A minibinder for the toxin of a Fic family toxin-antitoxin system

The surface covered by this binder was a mostly helical patch on the toxin component of a Fic family toxin-antitoxin system. It offered alanine, tryptophan, histidine and methionine side chains, bordered by loops bearing tyrosines and aspartates. The binder was a small helical protein of 89 residues. All structures and binding effects described here came from computation, and none was measured.

Target sequence: MSPIVYVDPGWLLAIQEEVAPRNIAIADWAALHWTGSAHRYEQIAGQPYYEDAASRAATFLHHALVMRPFEDYNLVVGYAAADAYLQMSGHTVTAKPDALWSLAGAVRAGEEDLRGVARALRSWTS

Starting binder sequence: MNIKEIKEEFKEAQEIMKKVPLRPDWTARQFKIIALFFLIGDILEAVDNNPNMSEEEKRKAADLINESLKKQGMSLDELAEALKEMAEQ

A model of the two together, with the target as the first chain:
């Protein structure tokens, strides 16, 4: 069984600093905190929530899109974080830009939820 | 509010959160409520785990909590009510 990778909001901020074209201001500190932390809370009310690395990685992309921790570039940062998390977990991710853009639109429209993001990431993972 | 007052008023939200089901399909607002709950809880735990924290550090922690609540337009009572609605969903 592969060990679970745990990261934090500081790691997410470092991802933003690496991938954004300039320093993007934090729009919502609570959103930043949860986007960087949610993967660590595997149970609330005694129910398991994350089944695999893709389910945990999905929190970075989904929550960045939905909660918008940064003033801009939330899709780019969210995907970069999910990608980096999966690589740290031993997986390779390759999303086509059109597929990522389409997924982001569906999430923002409320048409796709966290489980749907996890499915998409799995389909892009080798 | 200061850390002591926040801790006392946050207790209701903590009890209610134990009964909130995890849902992958929460709305954006519901996810922000959850984010706010965990931010406050984690800050309060950090303060509790560091009894030597300076008064200035405690004020900064309280300021972060208060500004985060203000950003969402919520009081701690309203946070507890929102969590209660989510638990009944």
């Amino acid at each position: 069984m592969s060990p679970i990778v745990y990261v934090d909001p500081g790691w997410l901020l470092a991802i933003q600093e690496e991938v954004a074209p300039r320093n993007i201001a934090i729009a919502d500190w609570a959103a930043l905190h949860w986007t960087g932390s949610a993967h660590r809370y595997e149970q609330i009310a005694g129910q398991p929530y994350y089944e695999d690395a893709a389910s945990r990685a999905a929190t970075f992309l989904h929550h960045a899109l939905v909660m918008r921790p940064f003033e801009d570039y939330n899709l780019v940062v969210g995907y970069a974080a999910a990608d980096a998390y999966l690589q740290m977990s031993g997986h390779t991710v390759t999303a086509k830009p059109d597929a990522l853009w389409s997924l982001a639109g569906a999430v923002r429209a409320g048409e796709e939820d966290l489980r749907g993001v996890a499915r998409a990431l799995r389909s892009w993972t080798s | 509010m200061n850390i002591k007052e926040i801790k006392e008023e946050f207790k209701e939200a903590q009890e209610i959160m134990k009964k909130v089901p995890l849902r992958p399909d929460w709305t954006a607002r519901q996810f922000k409520i959850i984010a706010l709950f965990f931010l406050i809880g984690d800050i309060l735990e950090a303060v509790d785990n560091n009894p030597n924290m300076s008064e200035e550090e405690k004020r900064k922690a309280a300021d972060l909590i208060n500004e985060s609540l203000k950003k969402q337009g919520m009081s701690l009572d309203e946070l507890a009510e929102a969590l209660k609605e989510m638990a009944e969903q």

The binder laid its second helix across the patch, with the preceding loop and the third helix touching the margins. Each round introduced one or more mutations into the parent, meaning the best binder up to that point.

Round 1 made F31Y in the second helix, where the phenylalanine rested against the target's H62, H63 and M67. Computed binding went up, and the variant became the parent. The tyrosine kept the same partners. Its hydroxyl may have suited the partly polar surroundings of the histidines, although no new hydrogen bond appeared.

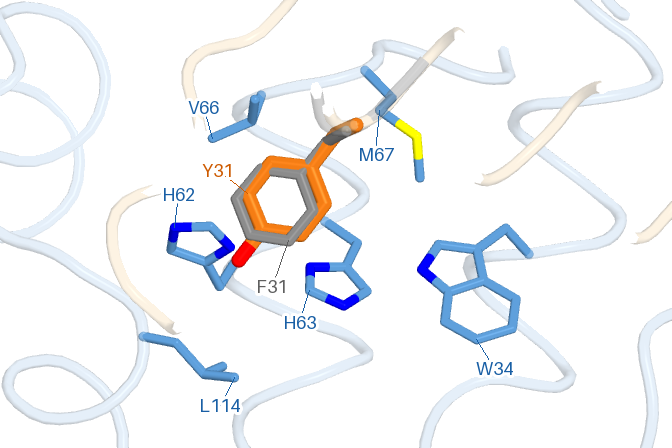
F31Y, with the old side chain in gray, the new one in orange, and target residues including H62, H63 and M67 in blue. Here and below, any dashes link polar atoms that lie close in one sampled model; some don't hold up in repeat predictions, and the text doesn't count them.

In round 2, A35V replaced an alanine that sat against the target's A30 and W34. Computed binding went down sharply, and the parent was kept. The variant could not be placed reliably on the target, which suggested too little room for a branched side chain.

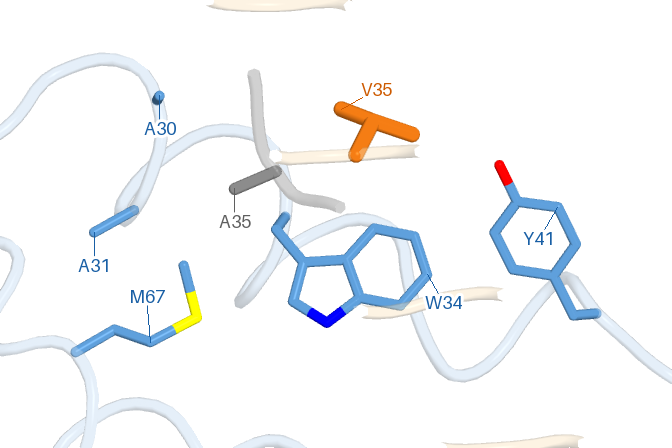
A35V beside target residues A30, A31 and W34.

Round 3 tried Y31V, exchanging the ring that lay on the target's H62, H63 and M67. The result was a large fall in computed binding. Valine still touched H63 and M67 but lost H62, probably because it was too short to span the site.

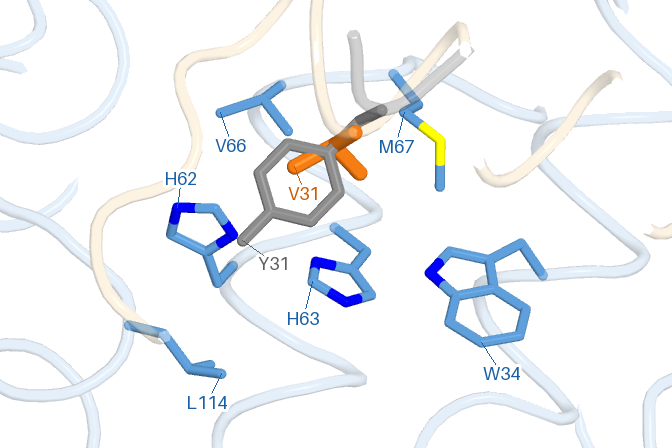
Y31V with the target's H62, H63 and M67.

The binder's K32 formed a salt bridge with the target's D28 and lay against M67. Round 4 made K32Y, and computed binding dropped steeply. No dependable arrangement of the complex emerged. Loss of the charge pair was a plausible cause, as was the bulk of the ring.

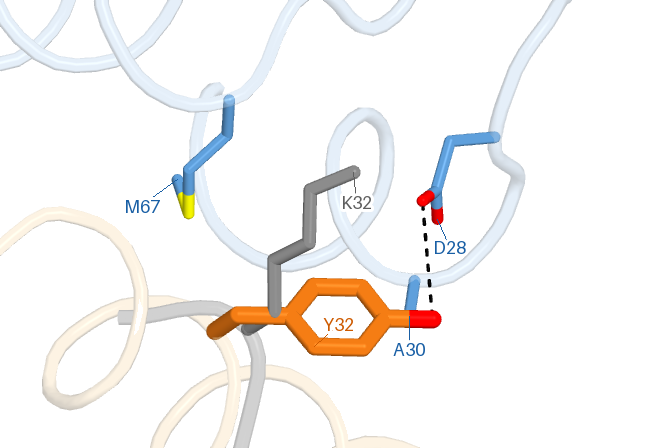
K32Y near target residues D28, A30 and M67.

Round 5 moved to the binder's loop with P24Y. The proline touched the target's Y49 and R115, and its backbone was hydrogen bonded to that of L114. Computed binding was essentially unchanged, so the parent kept proline. Tyrosine preserved these interactions and added packing against L114, suggesting that the backbone bond mattered more than the side chain.

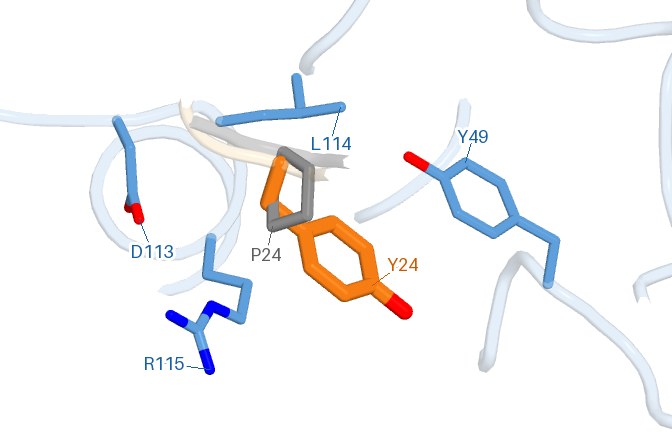
P24Y among the target's Y49, L114 and R115.

In round 6, L39I altered a leucine that contacted the target's A30 and H33. Computed binding went far down, and the variant's position on the target was uncertain. Isoleucine matches leucine in size but branches closer to the backbone, so shape was the likely difficulty.

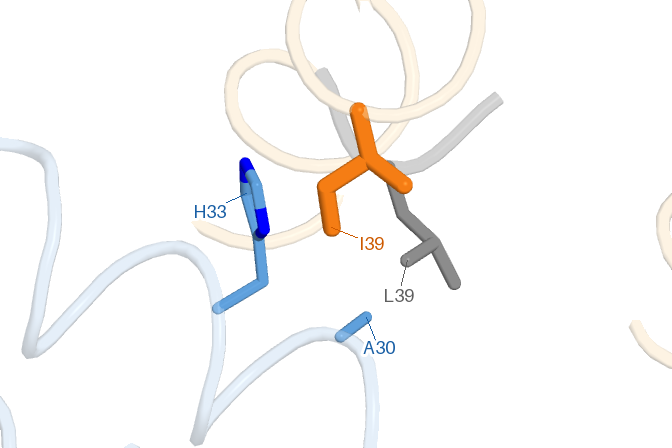
L39I opposite target residues A30 and H33.

Round 7 combined F38L/D42S/K71Y. In the parent, F38 lay on the target's W34 and Y41, D42 hydrogen bonded to its H33, and K71 bonded to the backbone of its A27 while touching D28. Together the mutations sent computed binding sharply down. L38 and Y71 kept their predecessors' partners, whereas S42 lost the hydrogen bond and only grazed H33. That loss and the smaller side chain at 38 could both have contributed.

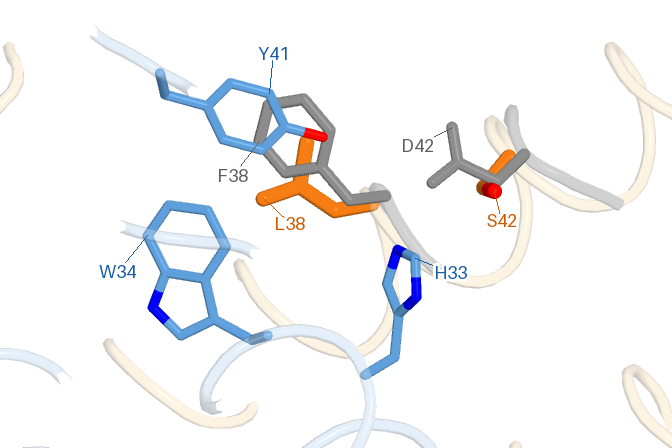
F38L and D42S with the target's H33, W34 and Y41.

Round 8 made A35L at the alanine facing the target's A30 and W34. Computed binding fell a long way, and no reliable complex was predicted. Leucine is well suited to helices, so crowding seemed a likelier explanation than a weakened helix.

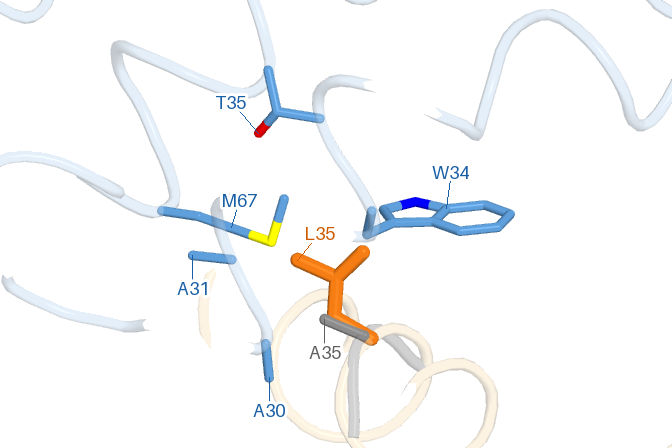
A35L, overlaid on the parent's pose, near target residues A30 and W34.

The binder's A28 only brushed the target's V66, and round 9 enlarged it with A28L. Computed binding went down, and the alanine stayed. The leucine settled against the target's V66 and M67, but the binder's K32 lost contact with M67 and its Q72 lost a hydrogen bond to the target's D28. The added packing apparently cost more than it supplied.

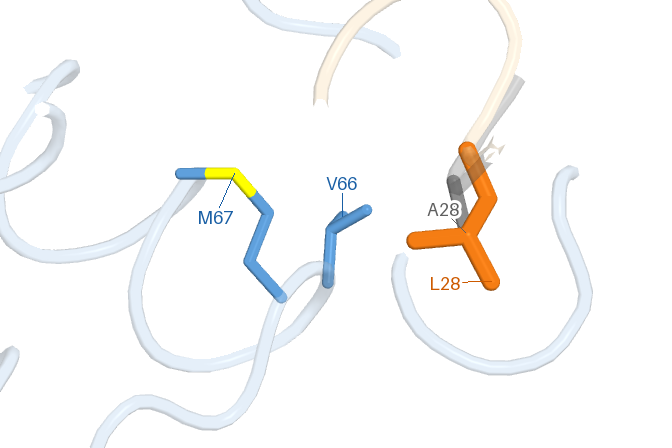
A28L beside the target's V66 and M67.

Round 10 introduced L39R at the leucine lying on the target's A30 and H33. A steep decline in computed binding followed. The variant had no well-defined placement, perhaps because a long, charged side chain could not reproduce the close nonpolar fit of leucine.

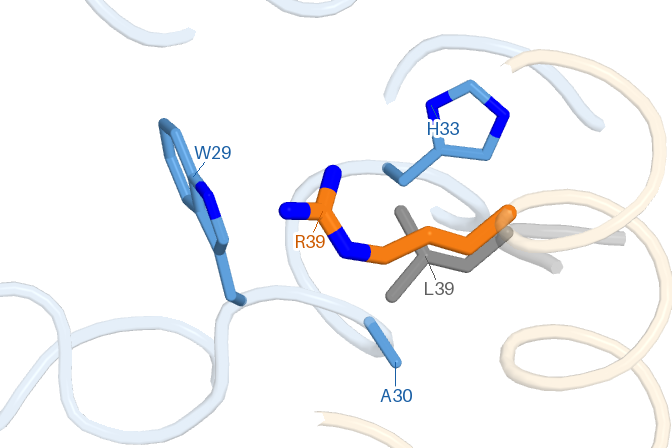
L39R with target residues W29, A30 and H33.

In round 11, Y31H put a different ring in place of the tyrosine that met the target's H62, H63 and M67. Computed binding went down heavily. The new histidine touched H62, V66 and M67 but no longer H63. A smaller, more polar ring seemed unable to cover the site as phenylalanine and tyrosine did.

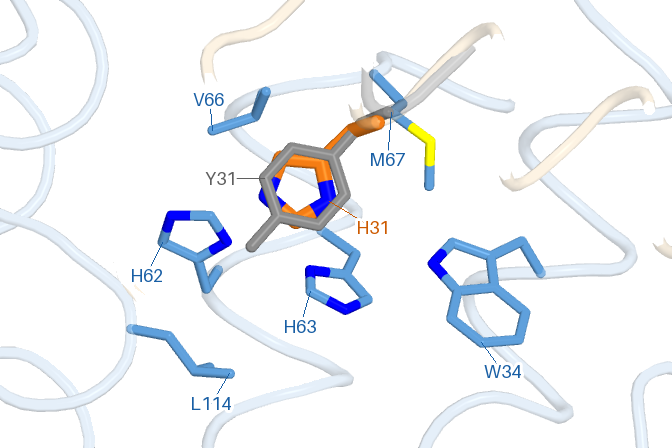
Y31H among the target's H62, H63, V66 and M67.

Round 12 tested A35Q, a polar replacement for the alanine against the target's A30 and W34. This lowered computed binding greatly and left the binding geometry unresolved. Glutamine thus behaved like valine and leucine, pointing to size as their shared problem.

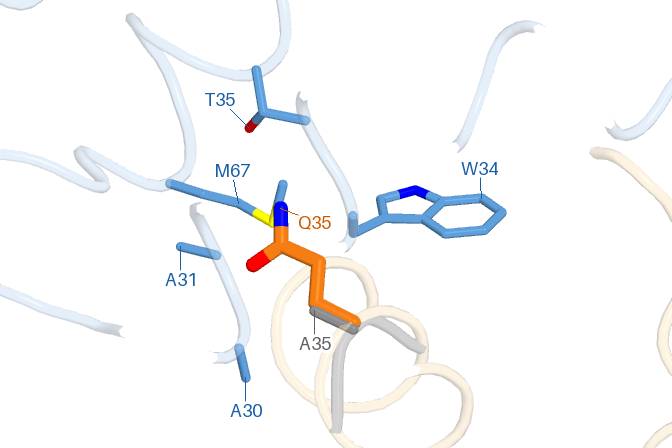
A35Q, overlaid on the parent's pose, with target residues A30, A31 and W34.

Round 13 made L22V/D25H/K71R. The binder's L22 rested on the target's I44 and Y49, D25 made marginal contact with its D113, and K71 engaged its A27 backbone and D28. Computed binding dropped far below that of the parent. Without a trustworthy model of the complex, the loss could not be traced to any one mutation.

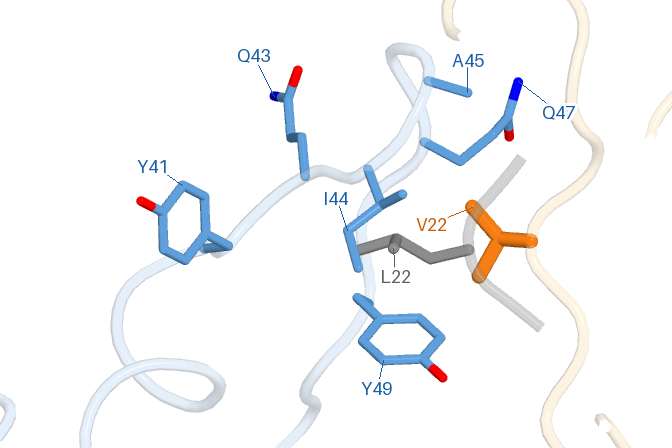
L22V near the target's Y41, I44 and Y49.

Round 14 brought together I34V/L64F/K71F. The binder's I34 touched the target's W34, L64 had no consistent partner, and K71 hydrogen bonded to the backbone of the target's A27 and lay against D28. Computed binding rose, and all three mutations passed into the parent. V34 stayed on W34, F64 reached the target's W29, and F71 kept the contact with D28 while giving up the hydrogen bond. The new aromatic pairing with W29 was a plausible source of the gain, but none of the three was tested alone.

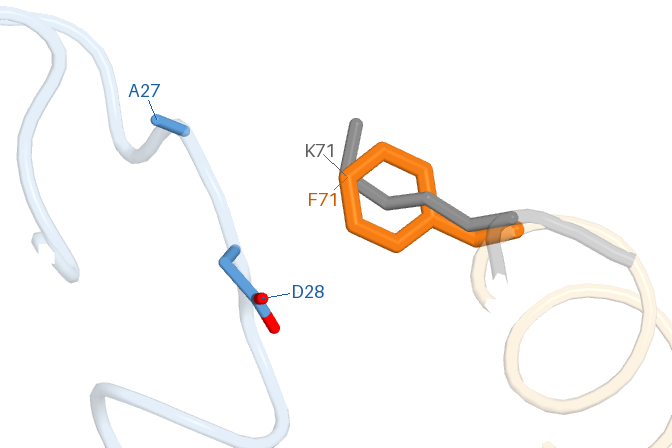
K71F beside target residues A27 and D28.

In round 15 the mutations were Y31I/L36M/D42L. The tyrosine covered the target's H62, H63 and M67, the leucine skimmed its A30, and the aspartate hydrogen bonded to its H33. Computed binding went down by a wide margin. M36 made fuller contact with A30, but I31 lost H62, and L42 touched H33 without a hydrogen bond. These losses echoed rounds 3 and 7, and either may have outweighed the extra packing.

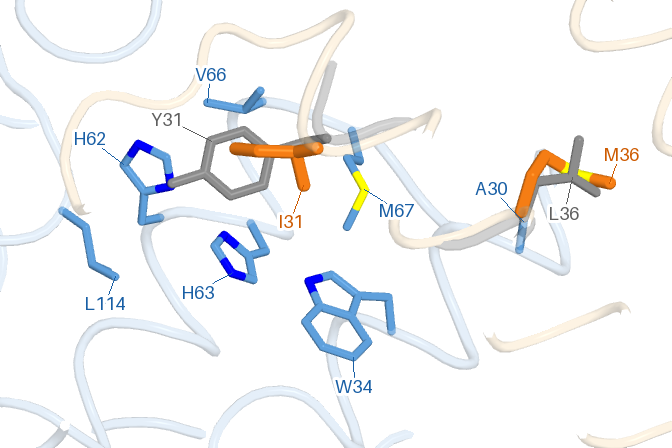
Y31I and L36M with the target's A30, H62, H63 and M67.

Round 16 made S68N in the third helix, where the serine had no lasting contact with the target. Computed binding went up, and the asparagine was carried forward. It reached just to the edge of the target's W29 and A30, a contact too light to explain the gain clearly.

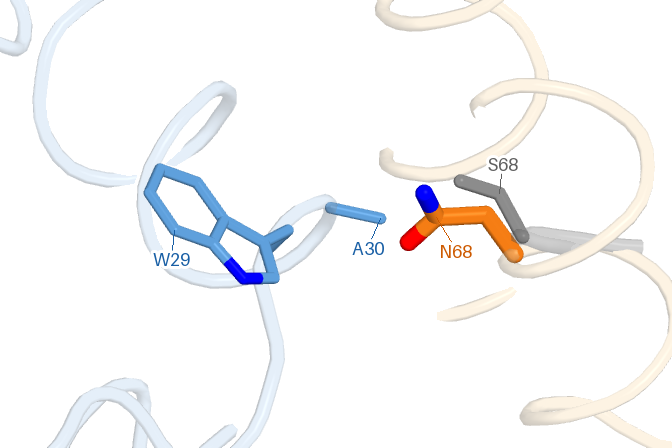
S68N near target residues W29 and A30.

Round 17 tried A46E/N68S/F71K, which included two returns to starting residues. The binder's A46 had no regular partner, N68 lightly touched the target's W29 and A30, and F71 lay on its D28. Computed binding fell sharply, leaving the parent in place. Neither E46 nor S68 held a contact, while K71 regained its bond to the target's A27 backbone. Undoing round 16 probably accounted for part of the fall, but the shares of the other mutations were unknown.

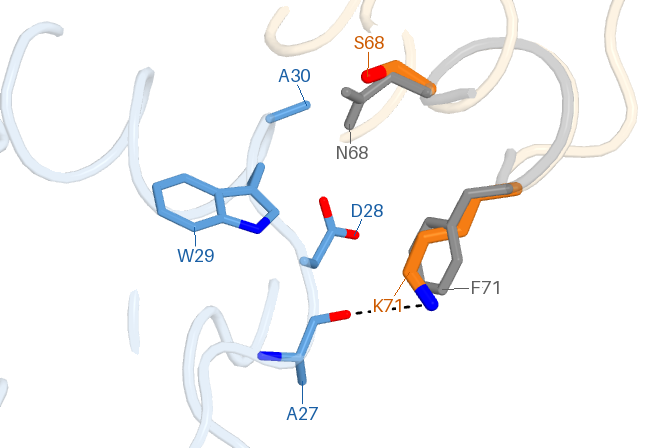
F71K and N68S with the target's A27, D28, W29 and A30.

Round 18 made D25Q/K32H/F71D. The binder's D25 grazed the target's D113, K32 paired with its D28 and touched M67, and F71 also rested on D28. There was a large drop in computed binding. Q25 remained marginal, H32 traded the salt bridge for hydrogen bonds to D28 and the M67 backbone, and D71 held no stable contact. Elsewhere, the binder's M17 and P24 gained packing on the target's I44 and Y49, respectively. Removing a positive charge and adding a negative one near D28 may have outweighed those gains.

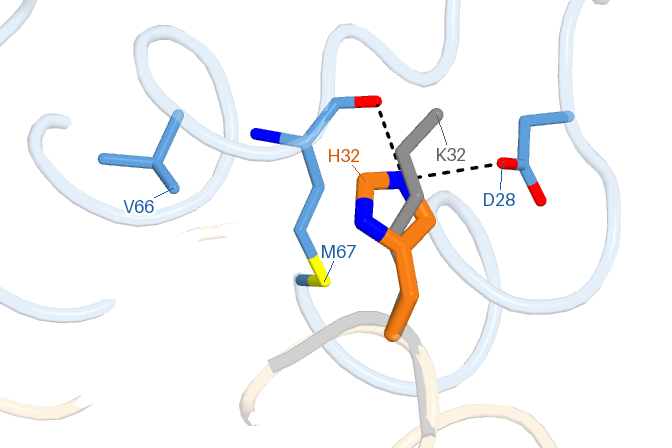
K32H beside target residues D28, V66 and M67.

The best design overall was the parent established in round 16, carrying F31Y/I34V/L64F/S68N/K71F. Its computed binding was far above that of the starting binder, and its interface was predicted with confidence.

Final binder sequence: MNIKEIKEEFKEAQEIMKKVPLRPDWTARQYKIVALFFLIGDILEAVDNNPNMSEEEKRKAADFINENLKFQGMSLDELAEALKEMAEQ

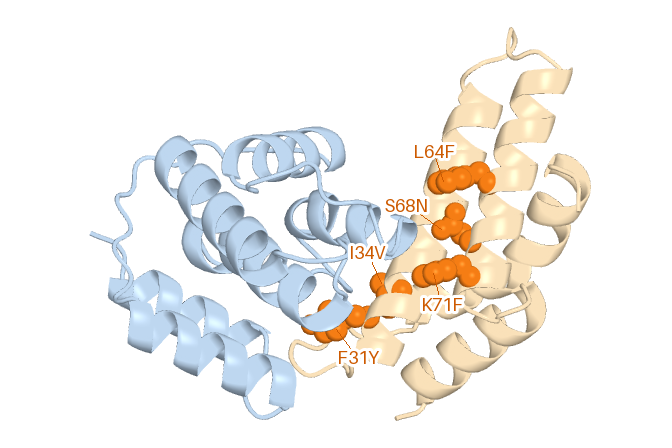
The whole final complex, with the target in pale blue, the binder in pale orange, and side chains that differ from the start as orange spheres.

The predictions favored a binder whose second helix fitted this target closely. Position 31 called for a large aromatic ring across the target's H62, H63 and M67, with tyrosine the best of those tried. Alanine was preferred at 35, against the target's A30 and W34, and leucine at 39, against A30 and H33. Lysine at 32 supplied a countercharge for the target's D28. The best design also retained F38 on the target's W34 and Y41 and D42 bonded to its H33, although these were changed only in combination.

At the margins, the binder's loop contributed packing from L22 and a backbone hydrogen bond at 24, where proline and tyrosine served about equally. In the third helix, the predictions favored N68 and, as a set with V34, phenylalanines at 64 and 71 over the target's W29 and D28, while Q72 kept its hydrogen bond to D28. They weighed against larger residues at 35, smaller ones at 31, isoleucine or arginine at 39, loss of the lysine at 32, and added bulk at binder position 28 that displaced existing contacts.